Biochemist: What surface of the target, a quinone reductase from Pseudomonadota, does this nanobody cover?

The target sequence is MATVAYRLLGISGSLRSQSTNTAVLKALASRLGDRATMSLFSLNDIPLYNADLEAEALPASVAALKEAISQAAGLIICSPEYNYGTSGVLKNALDWASRPGFNSPLKNKPVLIMTSSPGVLGGVRAQSQLRETLSATLSRVVCSPQIVIPGVNQKIQDGHFVDETTIEFMLAAVDHLVAEIRMLASGPVS

The starting nanobody is EVQLVESGGGVVQPGGSLRLSCAASGFTISNAALYWYRQAAGIERELIASITMKGDTNYVDSVKGRFTISRDNSENTMYLQMNSLRAEDTGLYYCTAYDLFPIIENDDDKNVYWGQGTLVTVSS

The predicted pose of the binder on its target:
């Protein structure tokens, strides 16, 4: 058993108890081996973004999300595609986590994006939307082939994501994420 | 089973001090962000103090300088030291833990836990 060096944070863009996005993240986490560890952070308690709440007292759930992002070496986001975009719950969480502007825990954070849908395209439009959002948060979206998961419902068996081909693509993408994390940890050349 | 159990509440005169404890069982607080809330009669529960996983603290203005939140990861316990107590501090005090890195193998997806509360009464 190899020692795991990096702690990754997984974020599902779906809150429902039988979330396919959560199942995808759990399957990936179980297969990481010595690449990294992963924990999931639930968005269930994140209130709608409201600048008045930020100014008065930051909600505890938001503070916890921001601290978890800050402490993680990298993020793995798995989003459904709703109405050609990412889910509202995920966008809302990113809006909170992007505070303060240009100096948030999302700044310079390595991120791997995965999307899923029941249809044939696997969330390609949500991919584009998330990449634009994460460029605005100054995050480091990993350069790897995009992980899109079409027909996701047919890839769930007894609540578990079981598509081996997709799991292999996800693991290869995590290798790119870990490489990005290592490069960042080496620091700038002086 | 995860539990947070508050203790140390009671009746105290204005200007007095109390130390609240919140003992955790069923998980370790080392990867948690920790919070104290207060609820006065007829008022919504309010966050009054927080301490991050790294130990950074934050307080609302009404308690700043009088209350101190702390954590002892080796005893799996957090504390709220309350000094210079005022009548306005009377209420039910709750501790909360937000597990930032929960173990995925858990049967539920819960990462926030609440205590049942301990009563603080400040009266002459």
């Amino acid at each position: 058993m190899a020692t795991v060096a990096y702690r990754l944070l997984g974020i599902s863009g779906s809150l429902r108890s039988q979330s396919t996005n959560t199942a995808v993240l759990k399957a990936l986490a179980s297969r990481l081996g010595d690449r990294a560890t992963m924990s999931l952070f639930s968005l269930n308690d994140i209130p709608l973004y409201n600048a008045d709440l930020e100014a008065e007292a930051l909600p505890a759930s938001v503070a916890a999300l921001k601290e978890a992002i800050s402490q993680a070496a990298g993020l793995i986001i798995c989003s459904p595609e709703y109405n050609y975009g990412t889910s509202g719950v995920l966008k809302n969480a990113l809006d909170w986590a992007s505070r303060p502007g240009f100096n948030s825990p999302l700044k310079n954070k390595p991120v791997l994006i995965m999307t899923s849908s029941p249809g044939v395209l696997g969330g390609v439009r949500a991919q584009s939307q998330l990449r634009e959002t994460l460029s605005a948060t100054l995050s480091r979206v990993v350069c790897s082939p995009q992980i899109v998961i079409p027909g996701v419902n047919q890839k769930i068996q007894d609540g578990h994501f079981v598509d081996e081909t997709t799991i292999e693509f996800m693991l290869a993408a995590v290798d790119h994420l870990v490489a990005e994390i290592r490069m960042l940890a080496s620091g700038p050349v002086s | 089973e995860v539990q947070l159990v508050e203790s140390g509440g009671g009746v105290v005169q204005p200007g007095g001090s109390l130390r609240l404890s919140c003992a955790a069982s069923g998980f370790t607080i080392s990867n948690a962000a920790l919070y104290w809330y207060r609820q006065a009669a007829g008022i919504e529960r309010e966050l009054i103090a927080s301490i991050t996983m790294k130990g950074d603290t934050n307080y609302v203005d009404s308690v700043k300088g009088r209350f101190t939140i702390s954590r002892d990861n080796s005893e799996n316990t957090m504390y709220l030291q309350m000094n210079s107590l005022r009548a306005e501090d009377t209420g039910l005090y709750y501790c909360t833990a937000y597990d930032l890195f929960p173990i995925i193998e858990n049967d539920d997806d819960k990462n926030v836990y609440w205590g049942q509360g301990t009563l603080v009464t400040v009266s002459s």

Structural biologist: It covers an alanine-rich helical face, from target Ala60 to Gln71, and neighbouring strands carrying Arg7 and Ser39, and reaches Lys26 on another helix. Numbering is sequential along each chain, with no antibody scheme. Every structure and effect on binding here is computed rather than measured, so treat each as a presumably sensible guess.

Biochemist: What does Val112Pro in the binder's CDR3 do?

Structural biologist: It is predicted to improve binding. Valine and proline both only graze target Asp45, so that contact doesn't explain it. Elsewhere, binder Lys54 gains a backbone hydrogen bond to target Glu67, while binder Ile104 and Asp107 settle against target Ala29 and Lys26, respectively. Proline restricts the backbone and may steady the loop. This mutant becomes the parent sequence, on which new swaps are made.

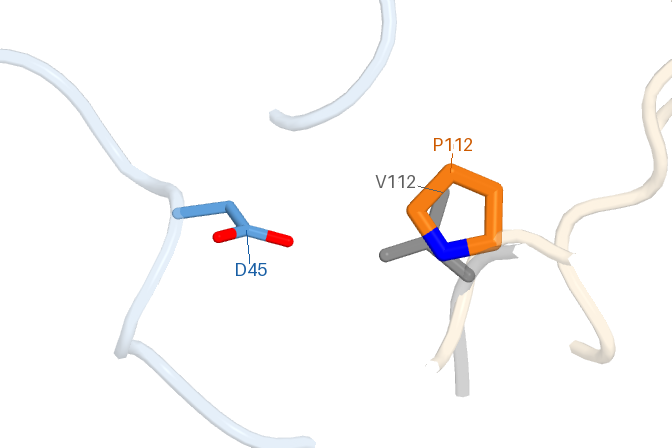
Val112Pro beside target Asp45, with the old side chain gray, the new one orange and the target blue. Here and below, any dashes link polar atoms that lie close in one sampled model; the text counts only contacts that most of the models share.

Biochemist: And Tyr35Phe/Thr52Ser, in CDR1 and CDR2?

Structural biologist: This mutant is more likely to bind, by the model, and both swaps carry forward. Binder Tyr35 hydrogen-bonds to the backbone of target Ala60. Phenylalanine gives that up, but stays against Ala60 and adds Ala63, small nonpolar residues that plausibly suit a plain ring. Binder Ser52 makes less contact with target Glu67 than threonine does, and binder Asp107 loses its packing against target Lys26. Either swap could be responsible for the gain.

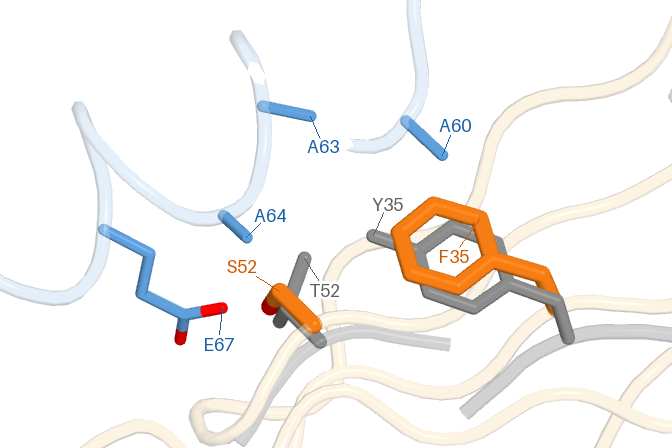
Tyr35Phe/Thr52Ser with target Ala60, Ala63, Ala64 and Glu67.

Biochemist: How does Phe35Ile/Leu100Met fare?

Structural biologist: It is far inferior by the score. In the parent sequence, Phe35 covers target Ala60 and Ala63, and Leu100 in CDR3 lies against target Ala64, Glu67 and Ala68. The model cannot place the mutant reliably. Both replacements are hydrophobic, so shape may matter too, though their effects can't be separated.

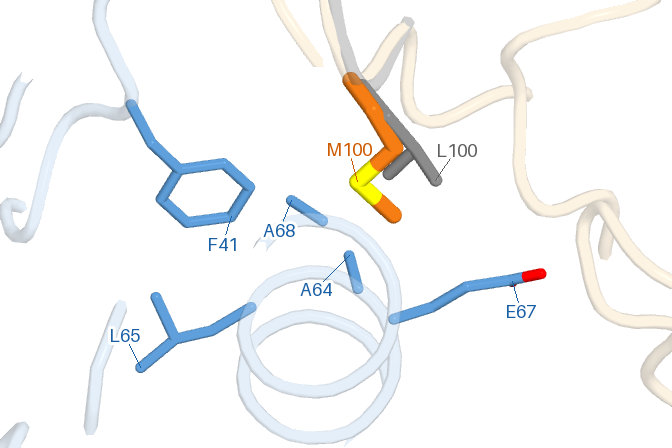
Leu100Met laid onto the parent's pose, near target Ala64, Glu67 and Ala68.

Biochemist: What about Tyr98His/Leu100Gly/Asp107Glu, all in CDR3?

Structural biologist: Together they are predicted to impair binding severely. The parent's Tyr98 rests on target Ala60, Ser61 and Ala64, Leu100 continues along that helix, and Asp107 forms a salt bridge with target Lys26. No dependable arrangement emerges for the mutant. Glutamate keeps the charge, so I suspect the smaller ring or the missing leucine side chain.

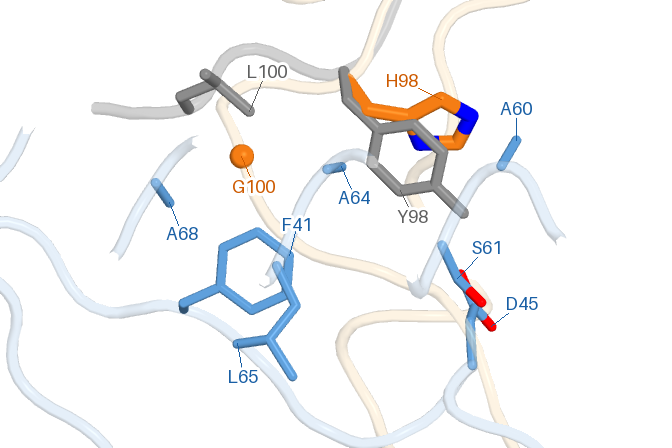
Tyr98His/Leu100Gly laid onto the parent's pose, near target Ala60, Ser61, Ala64 and Ala68.

Biochemist: What happens with Glu105Ile?

Structural biologist: Predicted binding is essentially unchanged, so the parent sequence stays. This CDR3 glutamate has no lasting partner, whereas isoleucine reaches target Lys26, Ala29, Ser39 and Leu40. However, binder Phe101 loses target Leu9 and its backbone hydrogen bond to Ser39, and binder Ile104 leaves target Lys26. The gains and losses may cancel.

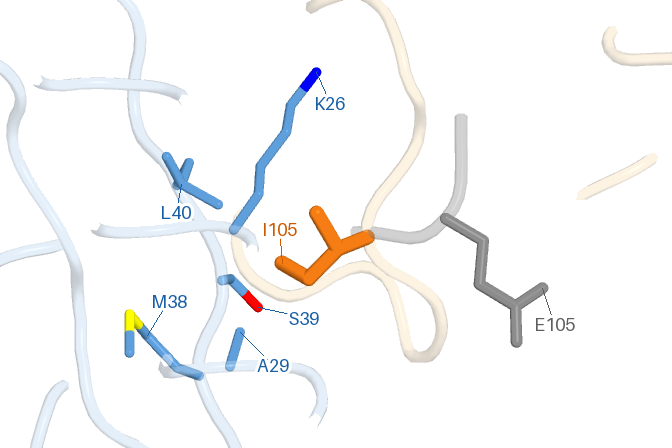
Glu105Ile with target Lys26, Ala29, Ser39 and Leu40.

Biochemist: And Asn31Asp/Ile104Arg/Glu105Leu?

Structural biologist: That is superior by the score and becomes the parent sequence. In CDR1, Asp31 turns a hydrogen bond with positively charged target Arg7 into a salt bridge. Binder Arg104 gives up isoleucine's contacts with target Lys26, Ala29 and Leu40, but binder Leu105 takes over Lys26 and Ala29. Binder Asn106 also hydrogen-bonds to that lysine, and binder Asp108 meets target Leu40. In exchange, binder Lys54 and Phe101 lose their backbone hydrogen bonds, and Phe101 leaves target Leu9. The charge pair, the repacked loop or both could account for the gain.

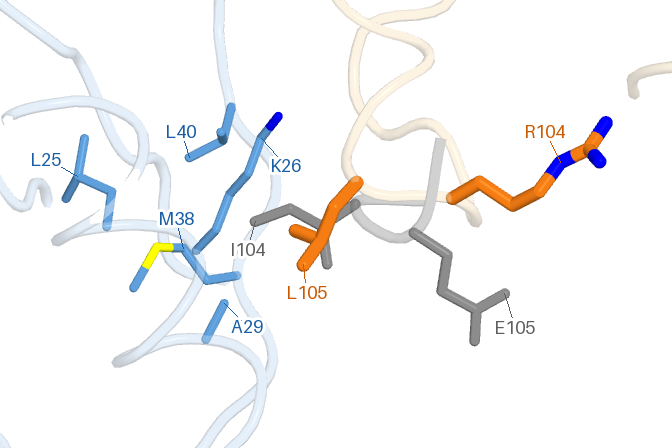
Ile104Arg/Glu105Leu with target Lys26, Ala29 and Leu40.

Biochemist: How does Tyr98Thr/Leu100Val/Pro112Tyr compare with that?

Structural biologist: By the model, it is much less likely to bind. Its placement is uncertain, so the new contacts are unknown. Short, branched threonine and valine may not span the surface around target Ala64 as tyrosine and leucine do, and the loop also loses its proline near target Asp45.

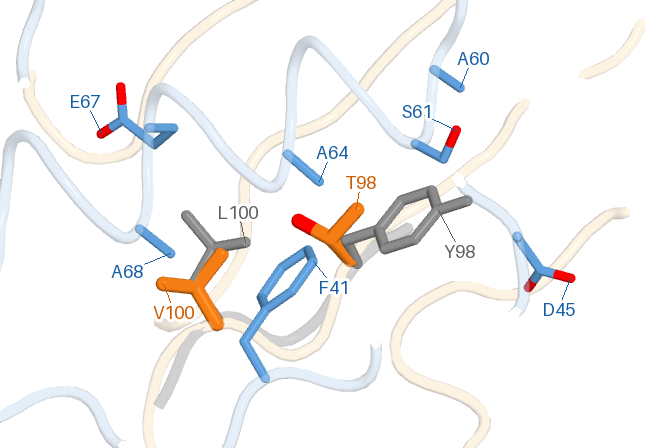
Tyr98Thr/Leu100Val with target Ala60, Ala64, Glu67 and Ala68.

Biochemist: What does Tyr98His/Leu100Phe give?

Structural biologist: A large predicted loss of binding. The parent's contacts from target Ala60 to Ala68 give way to no trustworthy fit. Histidine is smaller and more polar than tyrosine, and phenylalanine is bulkier than leucine, so either might sit poorly on the helix.

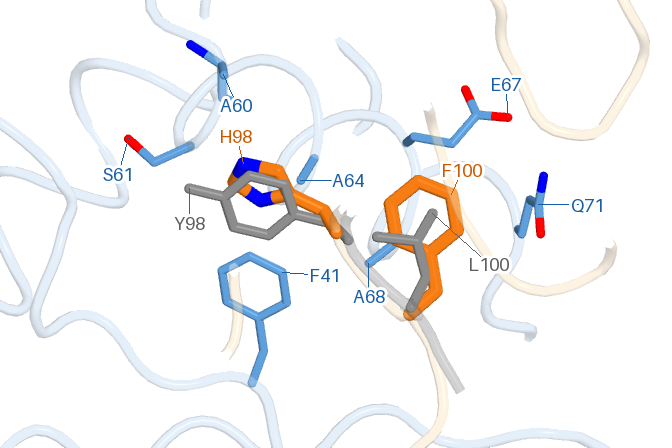
Tyr98His/Leu100Phe with target Ser61, Ala64, Glu67 and Ala68.

Biochemist: And Tyr98Met alone?

Structural biologist: It is greatly inferior by the score. Methionine keeps target Ala64 and reaches Phe41, but abandons Ala60 and Ser61. Binder Phe35 loses target Ala63, and binder Leu105 and Asn106 lose target Lys26, although binder Lys54 regains its bond to target Glu67. A flexible chain seems a poor substitute for a broad ring lying over small residues.

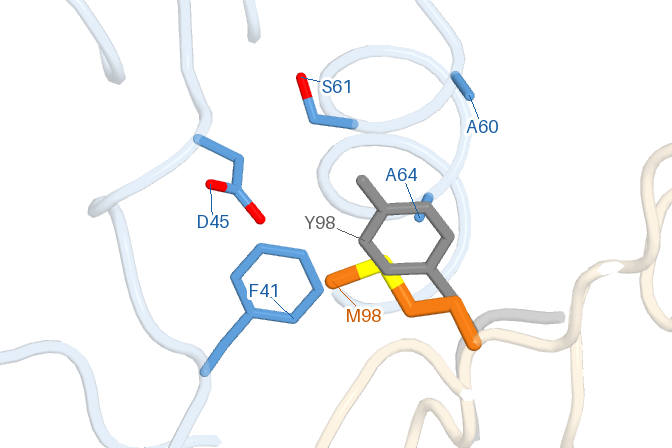
Tyr98Met with target Phe41, Ala60, Ser61 and Ala64.

Biochemist: What of Tyr98Leu/Phe101Leu/Asp108Trp?

Structural biologist: Binding is predicted to be badly impaired. Besides Tyr98, this removes the binder's Phe101 ring from among target Arg7, Ser39, Ala68, Gln71 and Ala72. It also replaces binder Asp108, which touches target Leu40 and hydrogen-bonds to the Ser42 backbone. Without a credible structure for the mutant, I can't divide the blame.

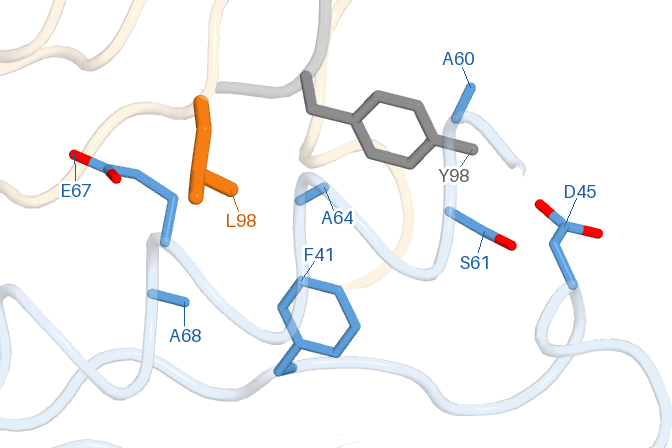
Tyr98Leu with target Ala60, Ser61, Ala64 and Glu67.

Biochemist: And Phe35Leu/Tyr98Trp/Leu100Val?

Structural biologist: The model makes it far less likely to bind. All three parent residues lie against the target's alanine-rich helix, and their replacements find no convincing position. Keeping hydrophobic side chains, with an aromatic at binder position 98, is apparently not enough.

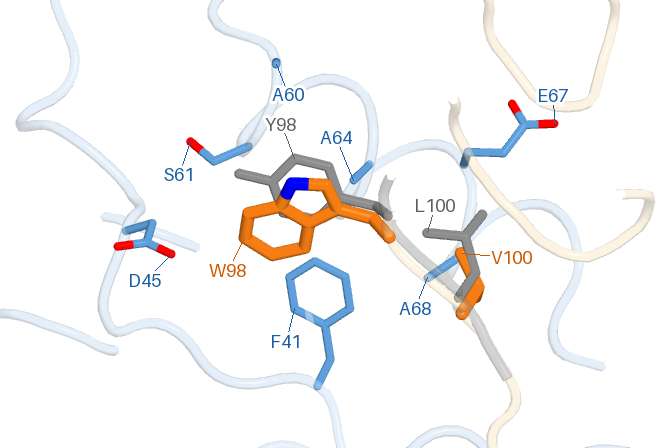
Tyr98Trp/Leu100Val with target Ala60, Ser61, Ala64 and Ala68.

Biochemist: What does Tyr98Leu do by itself?

Structural biologist: It is predicted to impair binding sharply. Tyrosine covers target Ala60, Ser61 and Ala64, whereas with leucine the whole binding arrangement becomes uncertain. This swap suffices for a large loss, probably because leucine lacks the ring's reach and flat face.

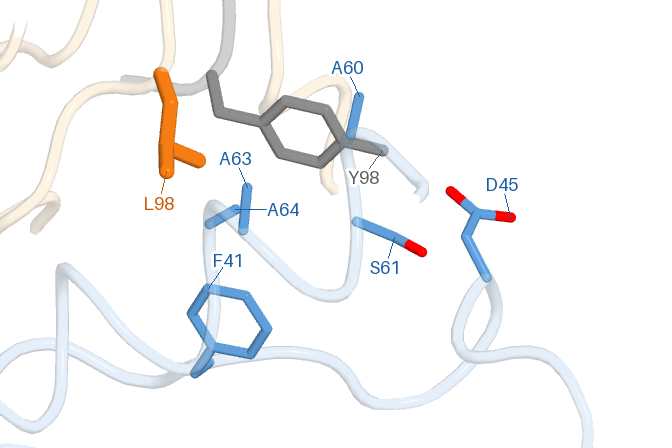
Tyr98Leu with target Ala60, Ser61, Ala63 and Ala64.

Biochemist: How about Ala33His/Tyr98Ser?

Structural biologist: By the score, it falls far below the parent sequence. Ala33 in CDR1 only brushes target Glu67, and histidine might crowd that spot, while serine removes the binder's ring from the helix. Both ideas are inferences, since the mutant has no reliable placement.

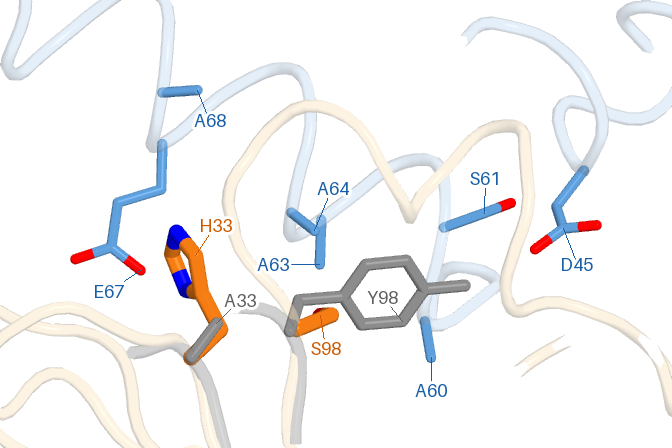
Ala33His/Tyr98Ser laid onto the parent's pose, near target Ala60, Ala64 and Glu67.

Biochemist: And Ala33Tyr/Tyr98His/Leu100Arg?

Structural biologist: Binding is much less likely, by the model, and no clear complex emerges. The swaps add bulk near target Glu67, shrink the ring over Ser61 and put a charge where leucine meets Ala64 and Ala68. Arginine could in principle pair with Glu67, but nothing here supports such a rescue.

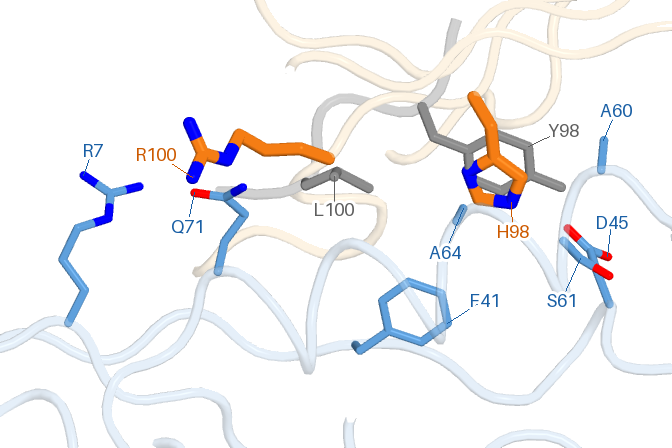
Tyr98His/Leu100Arg with target Arg7, Ser61, Ala64 and Gln71.

Biochemist: What comes of Phe35Glu/Leu100Trp/Pro112Tyr?

Structural biologist: It is markedly inferior by the score, and its contacts can't be assigned. Glutamate would bring charge to target Ala60 and Ala63, tryptophan may overfill leucine's place beside Ala68, and tyrosine removes proline's constraint. Any of these could contribute.

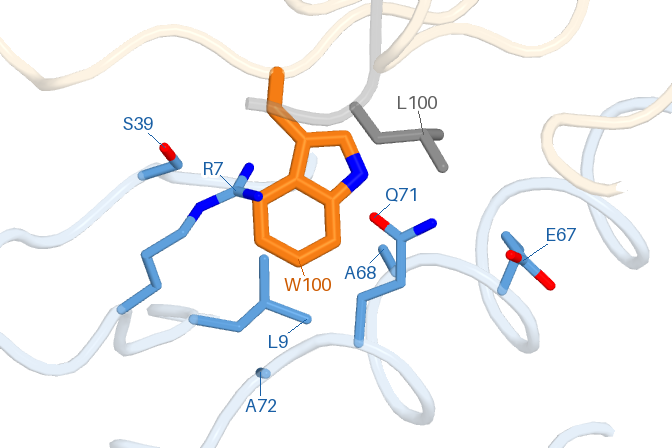
Leu100Trp with target Arg7, Glu67, Ala68 and Gln71.

Biochemist: And Tyr98His/Leu105Val?

Structural biologist: The pair is predicted to impair binding. Histidine keeps target Ser61 and Ala64 but loses Ala60, and valine keeps target Lys26 but loses Ala29. Binder Asp108 also leaves target Leu40, while binder Lys54 regains its backbone bond to target Glu67. Both smaller side chains cover less surface, which may explain the decline.

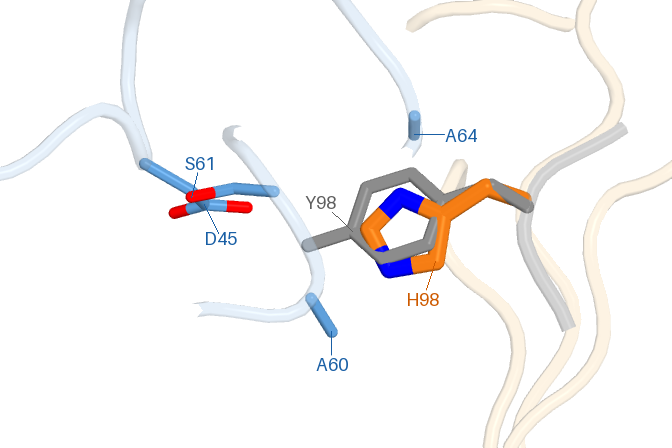
Tyr98His with target Asp45, Ala60, Ser61 and Ala64.

Biochemist: Which design comes out best overall?

Structural biologist: The one carrying Asn31Asp/Tyr35Phe/Thr52Ser/Ile104Arg/Glu105Leu/Val112Pro. It is far superior to the start by the score, and its interface is predicted with confidence.

Its sequence is EVQLVESGGGVVQPGGSLRLSCAASGFTISDAALFWYRQAAGIERELIASISMKGDTNYVDSVKGRFTISRDNSENTMYLQMNSLRAEDTGLYYCTAYDLFPIRLNDDDKNPYWGQGTLVTVSS

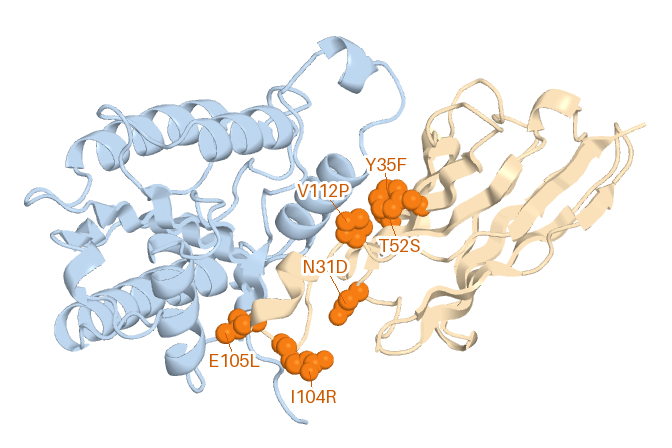
The whole final complex, with the target pale blue, the binder pale orange and side chains that differ from the start as orange spheres.

Biochemist: So what does this target want from a binder?

Structural biologist: The predictions favor well-fitted rings and nonpolar side chains along its alanine-rich helix: binder Phe35 over target Ala60 and Ala63, Tyr98 over target Ala60, Ser61 and Ala64, Leu100 against target Ala64 and Ala68, and Phe101 between helix and strands. The evidence is firmest for Tyr98, where single swaps cause large predicted losses. Every Leu100 mutant also fares badly, but always carries other swaps.

Around that core, they favor acidic Asp31 facing target Arg7, nonpolar Leu105 against target Lys26 and Ala29, and proline at binder position 112, perhaps for loop shape. Modelled hydrogen bonds complete the rim, from the binder's Met53 backbone to target Glu67, from Asn106 to target Lys26, and from Asp108 and Asp109 to target Ser42.

They argue against replacing binder Tyr98 and, less directly, against resizing or charging binder positions 35 and 100. Nor do they reward new contacts that merely displace a neighbour's.